# Reading a nanobody's interface with mite adrenodoxin

Our target was adrenodoxin, a small iron–sulfur electron carrier, from the house dust mite Dermatophagoides farinae. The site was a largely helical patch with adjoining loops, where acidic side chains lay among hydrophobic ones.

The target sequence: MNNDNNGQIRQVKLASDKNKQKPKPNLKVTFELDDGRELIGKACDGDTLLDVVLNNELDLDGFGACEGTLACSTCHLVFKQNDFDRIPNKITDEEMDMLDLAYGLTETSRLGCQIYMTKEFDGLRVKVPPAVNDVRLR

The starting binder, a nanobody: QVQLQESGGGLVQPGGSLRLSCAASGSIASLNSVGWYRQPPGKQREWVATIFNNGVKMYADSVKGRFAISRDNAKNTVYLQMNDLKPEDTAVYYCNARLFLTKSWGQGTQVTVSS

Modelled complex:
Amino acid sequence: MNNDNNGQIRQVKLASDKNKQKPKPNLKVTFELDDGRELIGKACDGDTLLDVVLNNELDLDGFGACEGTLACSTCHLVFKQNDFDRIPNKITDEEMDMLDLAYGLTETSRLGCQIYMTKEFDGLRVKVPPAVNDVRLR
Amino acid sequence: QVQLQESGGGLVQPGGSLRLSCAASGSIASLNSVGWYRQPPGKQREWVATIFNNGVKMYADSVKGRFAISRDNAKNTVYLQMNDLKPEDTAVYYCNARLFLTKSWGQGTQVTVSS
């Protein structure tokens, strides 16, 4: 209900998106490297796993070379089966085309630029393939 | 380009099984992947299953546990074993081969699941 003295209708104005500050990143994801190192990134709801790597400046050389445009497979990540099964968005033909080019493909592989962090994935752990290679790039 | 021919479709009762075959004109061992797609009546084509060159298999959620993709390199043939079929599995099933972003499609085989 807006209580404006000038209004004929007393309605509360809906909060605009401009009044909402972006929340601080509060979701956690761990990127496990094949050498035993772990890289931890913080995410907002709706960030892709590529966004997490970029926004946290994680030391993953060559990761996401196409910047999420589905023109490479360098954001290839390997999931635990339970986490893979919970990913809500389906693999598209465009993602499948790029997965065909990924080195070290597994049954639980996805491209990180296509996987969105949600509260359900807080604490997610993913494996980074030993080399983020695309068979066309080297 | 490899040429693909699907077979094995037909009319089946709910709960039944069919095995689809996709025969290739050349070596399937040299392809990046071979997959199955389906087009239900009045809907867009949707992905079903893929077998990759290294033997990895992926399935759409709607068919996991009921469908199994396999290949026989000696016969240059990929199979889709479909068990516990449901009316929503009714579709034209297409075989698809991928090699370095080049896609080849078969002409399709009709699967109808009806009482």

Every structure and binding outcome here came from computation, and none was measured. Residue numbers run sequentially along each chain, without an antibody numbering scheme.

Let's get our bearings. In the starting model, the binder's CDR1 loop met target Asp100, CDR2 covered Met96, Asp100 and Leu105 through Glu107, and CDR3 reached Asp93 and Asp97. The framework took part too: binder Tyr37, Trp47 and Lys64 met target Asp93, Met96 and Asp85, respectively. A script chose the replacements, and each trial was built on and compared with the best design so far, the incumbent.

## 1. L101I

We began in CDR3, where binder Leu101 rested against target Asp97 and Met98. With L101I, predicted binding deteriorated, and the starting design stayed. Isoleucine kept no steady contact. The two side chains are equal in size, so moving the branch toward the backbone probably spoiled the fit.

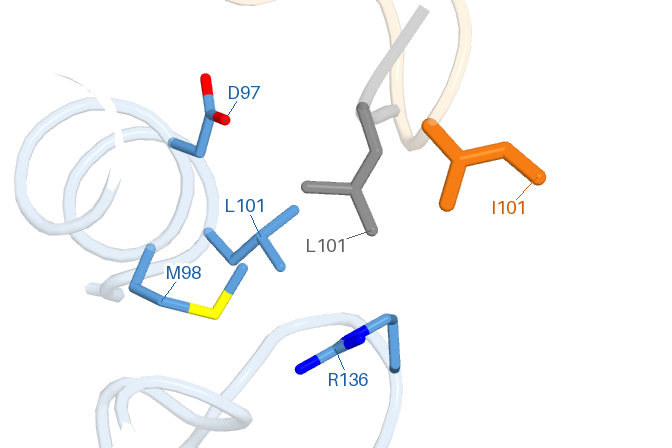
L101I, with the old side chain in gray, the new one in orange, and target Asp97, Met98, Leu101 and Arg136 in blue. Throughout, dashed lines are the polar contacts of just the one model drawn; the text goes by what most predictions agree on, which may be fewer bonds.

## 2. R98M

Binder Arg98, also in CDR3, formed salt bridges with target Asp93 and Asp97 and lay against Met96 and Asp100. R98M made the modelled interaction far weaker and was dropped. The variant could not be placed reliably on the target. Methionine is long but uncharged, which suggested that this design depended on a positive charge beside those aspartates.

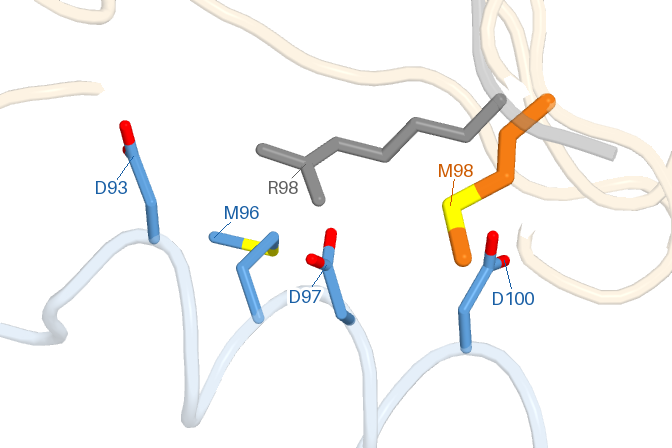
R98M beside target Asp93, Met96, Asp97 and Asp100.

## 3. F52Y

Now to CDR2, where F52Y added a hydroxyl to a binder ring nestled against target Met96, Asp100 and Leu105. Predicted affinity was severely compromised, and phenylalanine stayed. No dependable bound arrangement emerged, so I could only infer that the spot had little tolerance for a longer, more polar ring.

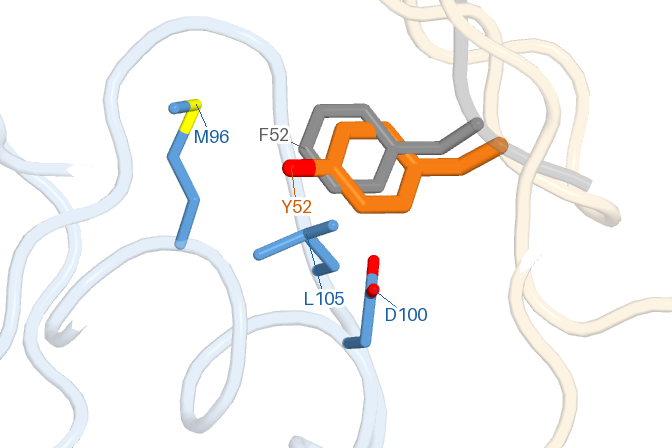
F52Y with target Met96, Asp100 and Leu105.

## 4. T50S

T50S removed a methyl group from binder Thr50, a CDR2 residue that grazed target Met96. The variant was expected to bind less tightly and was set aside. Serine still grazed Met96. Binder Trp47 and Met58 gained contacts with target Ile91 and Phe84, respectively, while binder Leu101 left Asp97. These mixed shifts offered no clear explanation.

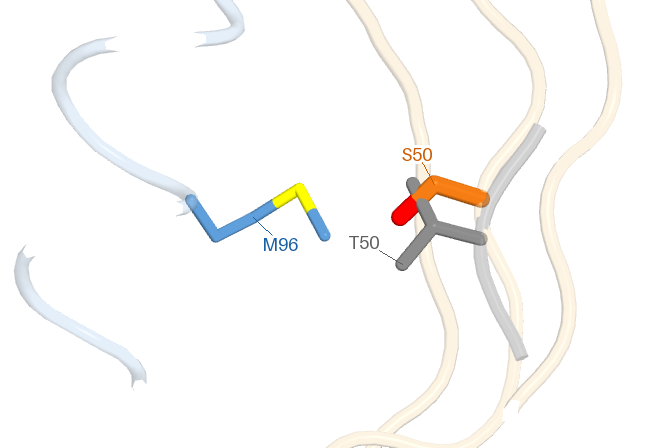
T50S next to target Met96.

## 5. N32T

Over in CDR1, binder Asn32 leaned on target Asp100. With N32T, computed affinity increased, and the variant became the incumbent. Curiously, threonine made no steady contact, and binder Arg98 also lost its packing against Asp100. A branched side chain may have suited the loop's shape, but the contacts did not explain the gain.

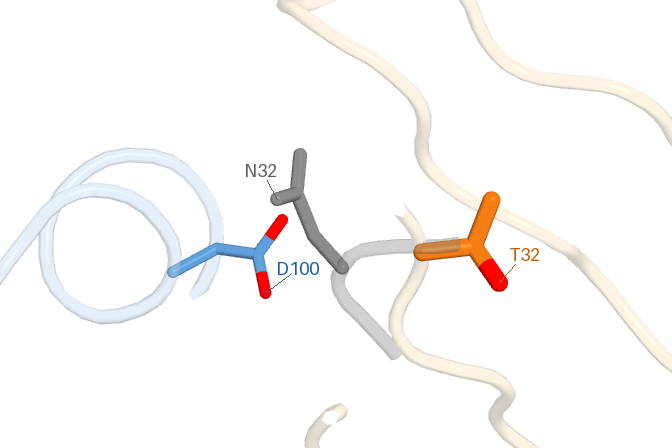
N32T near target Asp100.

## 6. V56H and M58S

This trial paired V56H and M58S in CDR2. Binder Val56 lay across target Leu105, Thr106 and Glu107, and binder Met58 touched Ser109. What the pair did to predicted binding was reduce it sharply, so neither was kept. The model found no convincing placement. A bulkier residue at 56 or a shorter one at 58 could have disrupted packing, and the trial could not separate them.

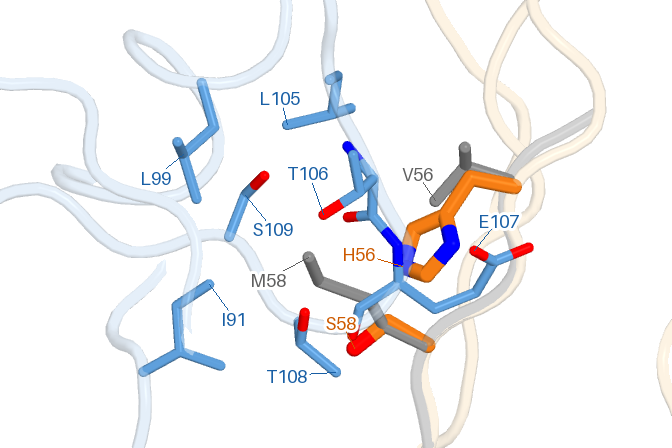
V56H and M58S laid onto the earlier design's pose, with target Ile91, Leu99 and Leu105 through Ser109.

## 7. S33R

S33R replaced the binder's small CDR1 serine, which hydrogen-bonded to target Asp100. Predicted binding improved, and S33R joined N32T in the incumbent.

Arginine stretched along target Met96, Asp97 and Asp100 and formed a salt bridge with Asp97. Binder Asn53 gained a backbone hydrogen bond to Asp100, while binder Lys103 lost its bridge to Asp97. A long, positive side chain probably suited this acidic helix by supplying packing and charge pairing together.

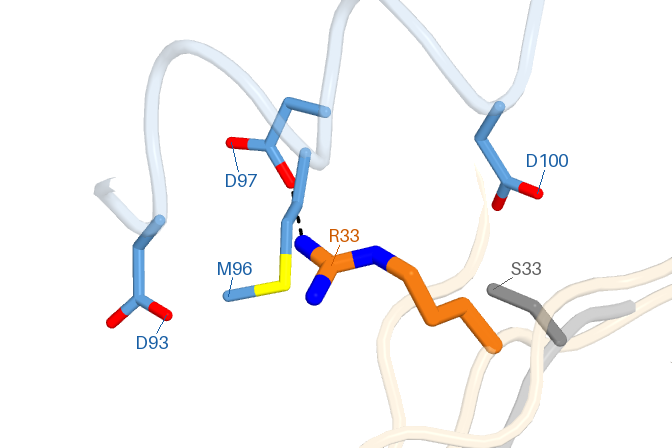
S33R alongside target Asp93, Met96, Asp97 and Asp100.

## 8. F52Y

F52Y came up again, now with Arg33 present and binder Phe52 still against target Met96, Asp100 and Leu105. It made the computed interaction much weaker, and the incumbent stood.

Tyrosine hydrogen-bonded to the backbone of target Met96 and touched Leu99, Asp100 and Leu105. However, binder Arg33 and Asn53 both lost their contacts with Asp100. The new bond apparently could not repay the cost of accommodating the hydroxyl.

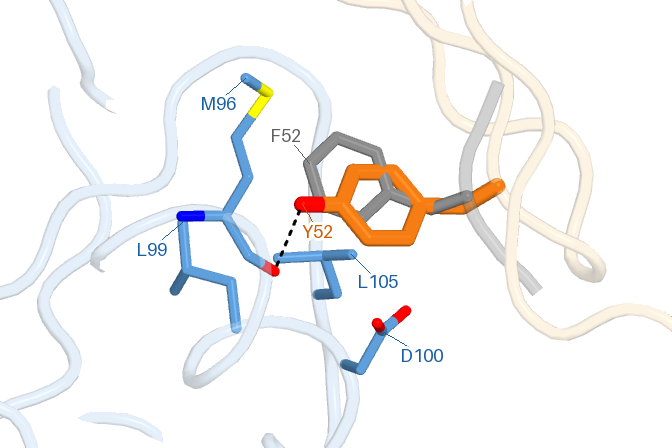
F52Y among target Met96, Leu99, Asp100 and Leu105.

## 9. N53S and T102A

Here N53S in CDR2 came with T102A in CDR3. Binder Asn53 made a backbone hydrogen bond to target Asp100, whereas binder Thr102 had no steady partner. Predicted affinity was improved, and both replacements were carried forward.

Ser53 kept the backbone bond and added a side-chain bond to Asp100, while Ala102 remained unengaged. Binder Arg33 gained a salt bridge with target Asp93, and binder Asn54 lost its bond to the Leu105 backbone. Serine's short reach to the carboxylate offered a plausible reason, but neither replacement could be credited alone.

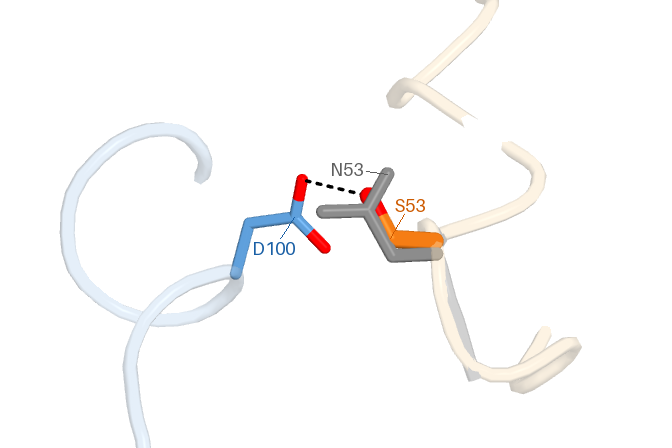
N53S beside target Asp100.

## 10. V56K

V56K put a positive charge where binder Val56 met target Leu105, Thr106 and Glu107. This binder was expected to hold the target far less tightly and was discarded. It had no trustworthy pose to inspect. Despite the nearby glutamate, this loop seemed to favor a compact, nonpolar partner, a reading consistent with the earlier histidine variant.

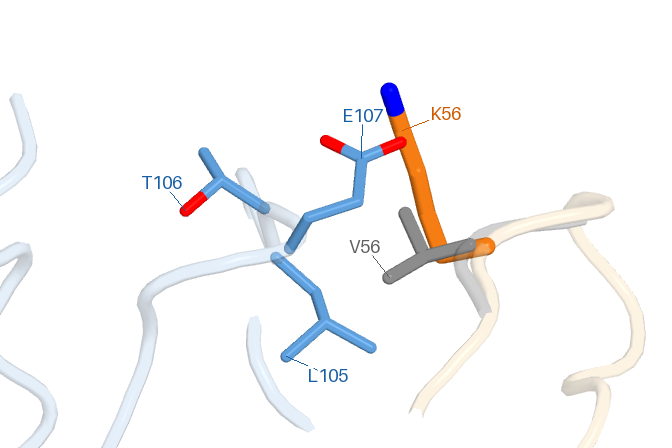
V56K laid onto the earlier design's pose, near target Leu105, Thr106 and Glu107.

## 11. F52N

F52N exchanged the binder's ring against target Met96, Asp100 and Leu105 for a small amide. Modelled affinity decreased steeply, leaving the incumbent in place.

Asparagine only brushed Asp100 and Leu105. Binder Thr50 lost Met96, Ser53 lost its backbone bond to Asp100, and Arg33 traded its bridge with target Asp93 for one with Asp100. The ring probably both covered a hydrophobic surface and kept its neighbors aligned.

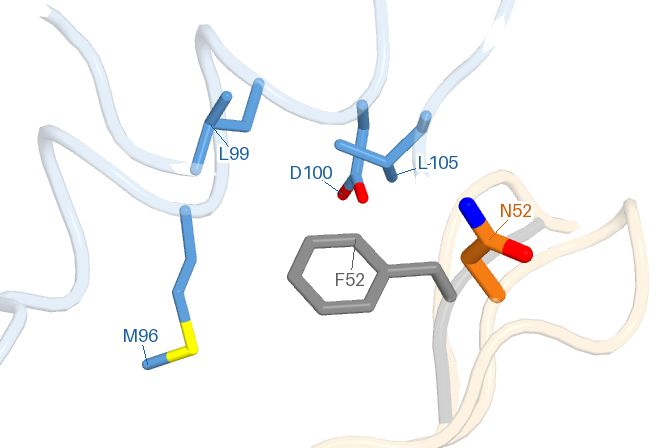
F52N with target Met96, Leu99, Asp100 and Leu105.

## 12. S53W

Next door, binder Ser53 held target Asp100 through backbone and side-chain hydrogen bonds. The effect of S53W on predicted binding was to reduce it, so serine stayed.

Tryptophan merely skimmed Asp100. Binder Arg33 switched a bridge from target Asp93 to Asp100, binder Phe52 gained Leu99, and binder Met58 lost Phe84. The bulky ring likely prevented the close approach those hydrogen bonds needed.

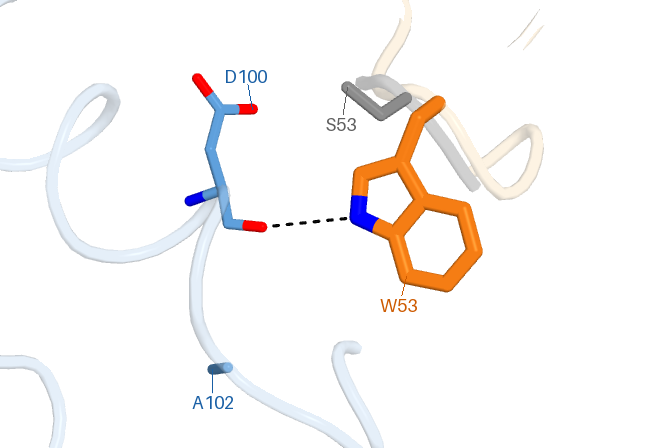
S53W near target Asp100 and Ala102.

## 13. K57R

Binder Lys57 in CDR2 had only glancing contact with target Glu107. With K57R, computed binding remained essentially unchanged, and the incumbent was retained. Arginine's contact was just as faint. Presumably, swapping one positive side chain for another mattered little at the edge of the interface.

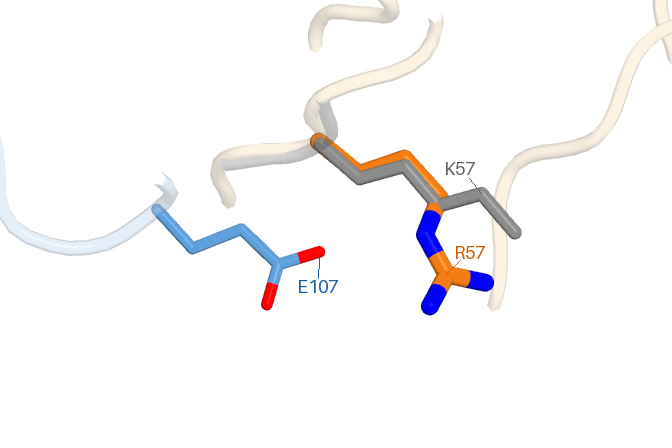
K57R next to target Glu107.

## 14. R98P

Back in CDR3, binder Arg98 now lay against target Asp93 and formed a salt bridge with Asp97. R98P made the predicted interaction neither appreciably stronger nor weaker, and it was not adopted.

Proline scarcely reached Asp97, while binder Arg33 gained a backbone hydrogen bond to target Asp100. Recall how costly R98M had been. Arg33 had since engaged the same aspartates and may have made Arg98 dispensable, though methionine was not retested in this setting.

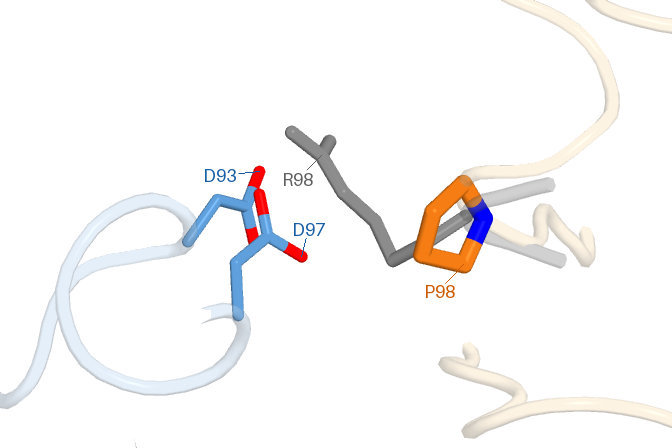
R98P beside target Asp93 and Asp97.

## 15. T50Y and F52L

T50Y and F52L redistributed bulk within CDR2. Binder Thr50 and Phe52 both pressed on target Met96, and Phe52 also met Asp100 and Leu105. Computed affinity was badly compromised, and both replacements were dropped. No reliable complex emerged. Tyrosine may have crowded Met96, or leucine may have covered too little of it, but their effects could not be told apart.

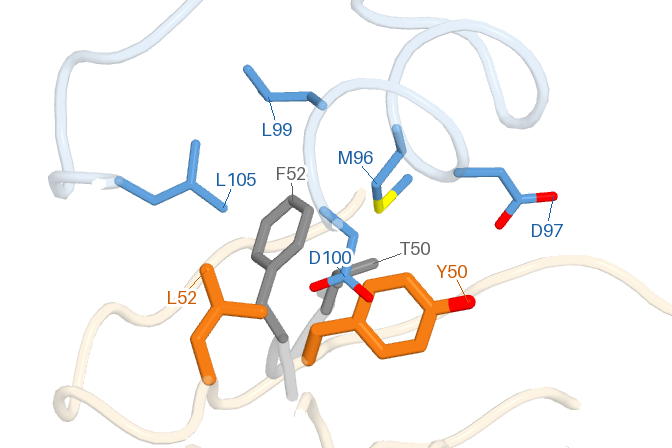
T50Y and F52L with target Met96, Asp97, Leu99, Asp100 and Leu105.

## 16. R98S

R98S shortened the binder side chain that touched target Asp93 and paired with Asp97. The variant was predicted to bind about as tightly as the incumbent, which stayed.

Serine hardly met Asp97. Binder Lys103 regained its salt bridge to that residue, and binder Arg33 lost its bridge to Asp93. As with proline, other positive side chains seemed able to cover for Arg98.

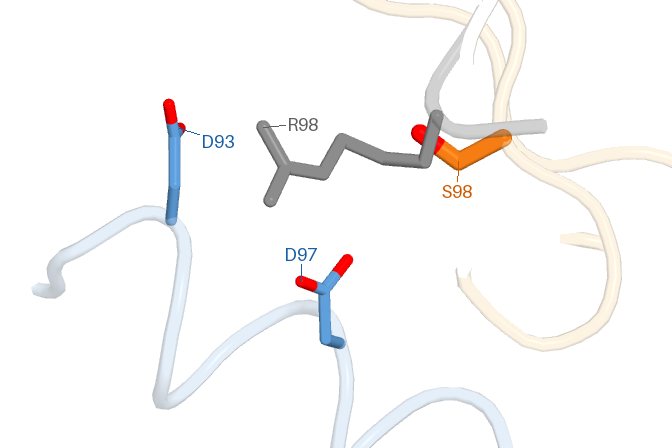
R98S near target Asp93 and Asp97.

## 17. R33S

R33S restored the original serine in CDR1. Binder Arg33 had formed salt bridges with target Asp93 and Asp97, bonded to the Asp93 backbone and rested on Met96. Predicted affinity decreased, so arginine was kept. Serine recovered its hydrogen bond to Asp100 but none of arginine's contacts, supporting the idea that reach and charge mattered here.

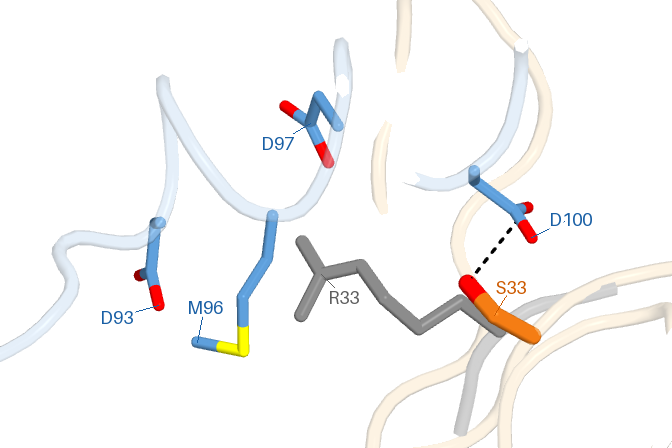
R33S alongside target Asp93, Met96, Asp97 and Asp100.

## 18. F52Y and N54D

This trial combined F52Y with N54D in CDR2. Binder Phe52 sat against target Met96, Asp100 and Leu105, and binder Asn54 just brushed Leu105. What the pair did to modelled binding was reduce it greatly, and the incumbent held.

The variant's position on the target was uncertain. Tyrosine's earlier showings made it a likely contributor. An added negative charge near an acidic surface could also have hurt, but N54D was never tested alone.

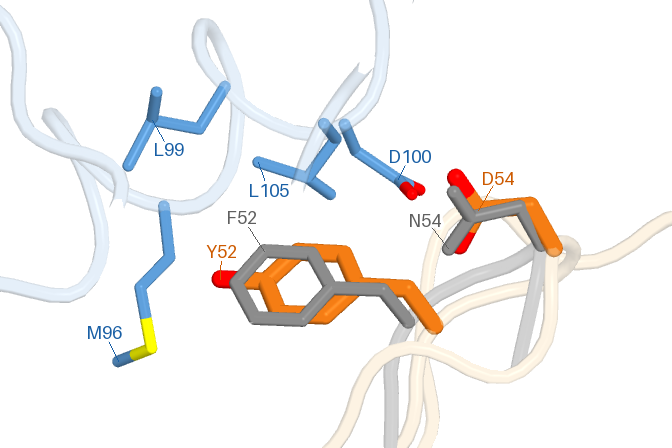
F52Y and N54D laid onto the earlier design's pose, with target Met96, Leu99, Asp100 and Leu105.

## What this target asked of a binder

The best design overall came from trial 9 and carried N32T, S33R, N53S and T102A. It was predicted to bind far better than the start, with a confidently modelled interface.

Its sequence: QVQLQESGGGLVQPGGSLRLSCAASGSIASLTRVGWYRQPPGKQREWVATIFSNGVKMYADSVKGRFAISRDNAKNTVYLQMNDLKPEDTAVYYCNARLFLAKSWGQGTQVTVSS

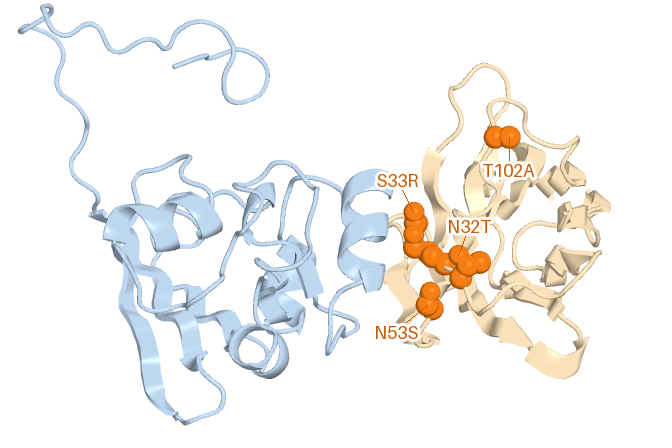
The whole final complex, with the target in pale blue, the binder in pale orange and the side chains that differ from the start as orange spheres.

So what should you take away? At the center, the predictions favored phenylalanine at binder position 52, against target Met96, Asp100 and Leu105. Every variant that changed it fared far worse. Around it they favored threonine at 50 and compact, nonpolar valine at 56. Binder Tyr37, Trp47, Met58 and Lys64 completed the modelled interface, though none was tested individually.

For the acidic helix, the predictions favored a long, positive side chain reaching target Asp93 and Asp97. Binder Arg98 filled that role at first, and with Arg33 present, position 98 tolerated proline or serine. They also favored a small hydrogen-bonding residue at 53, facing target Asp100. Threonine was preferred to asparagine at 32 for unclear reasons, and leucine to isoleucine at 101, while lysine and arginine served about equally at 57.

The predictions argued against added polarity at 52, a bulky ring at 53, a long charged side chain at 56, and leaving target Asp93 and Asp97 without an arginine partner. Even on this acidic surface, they favored added positive charge only where the side chain also fitted.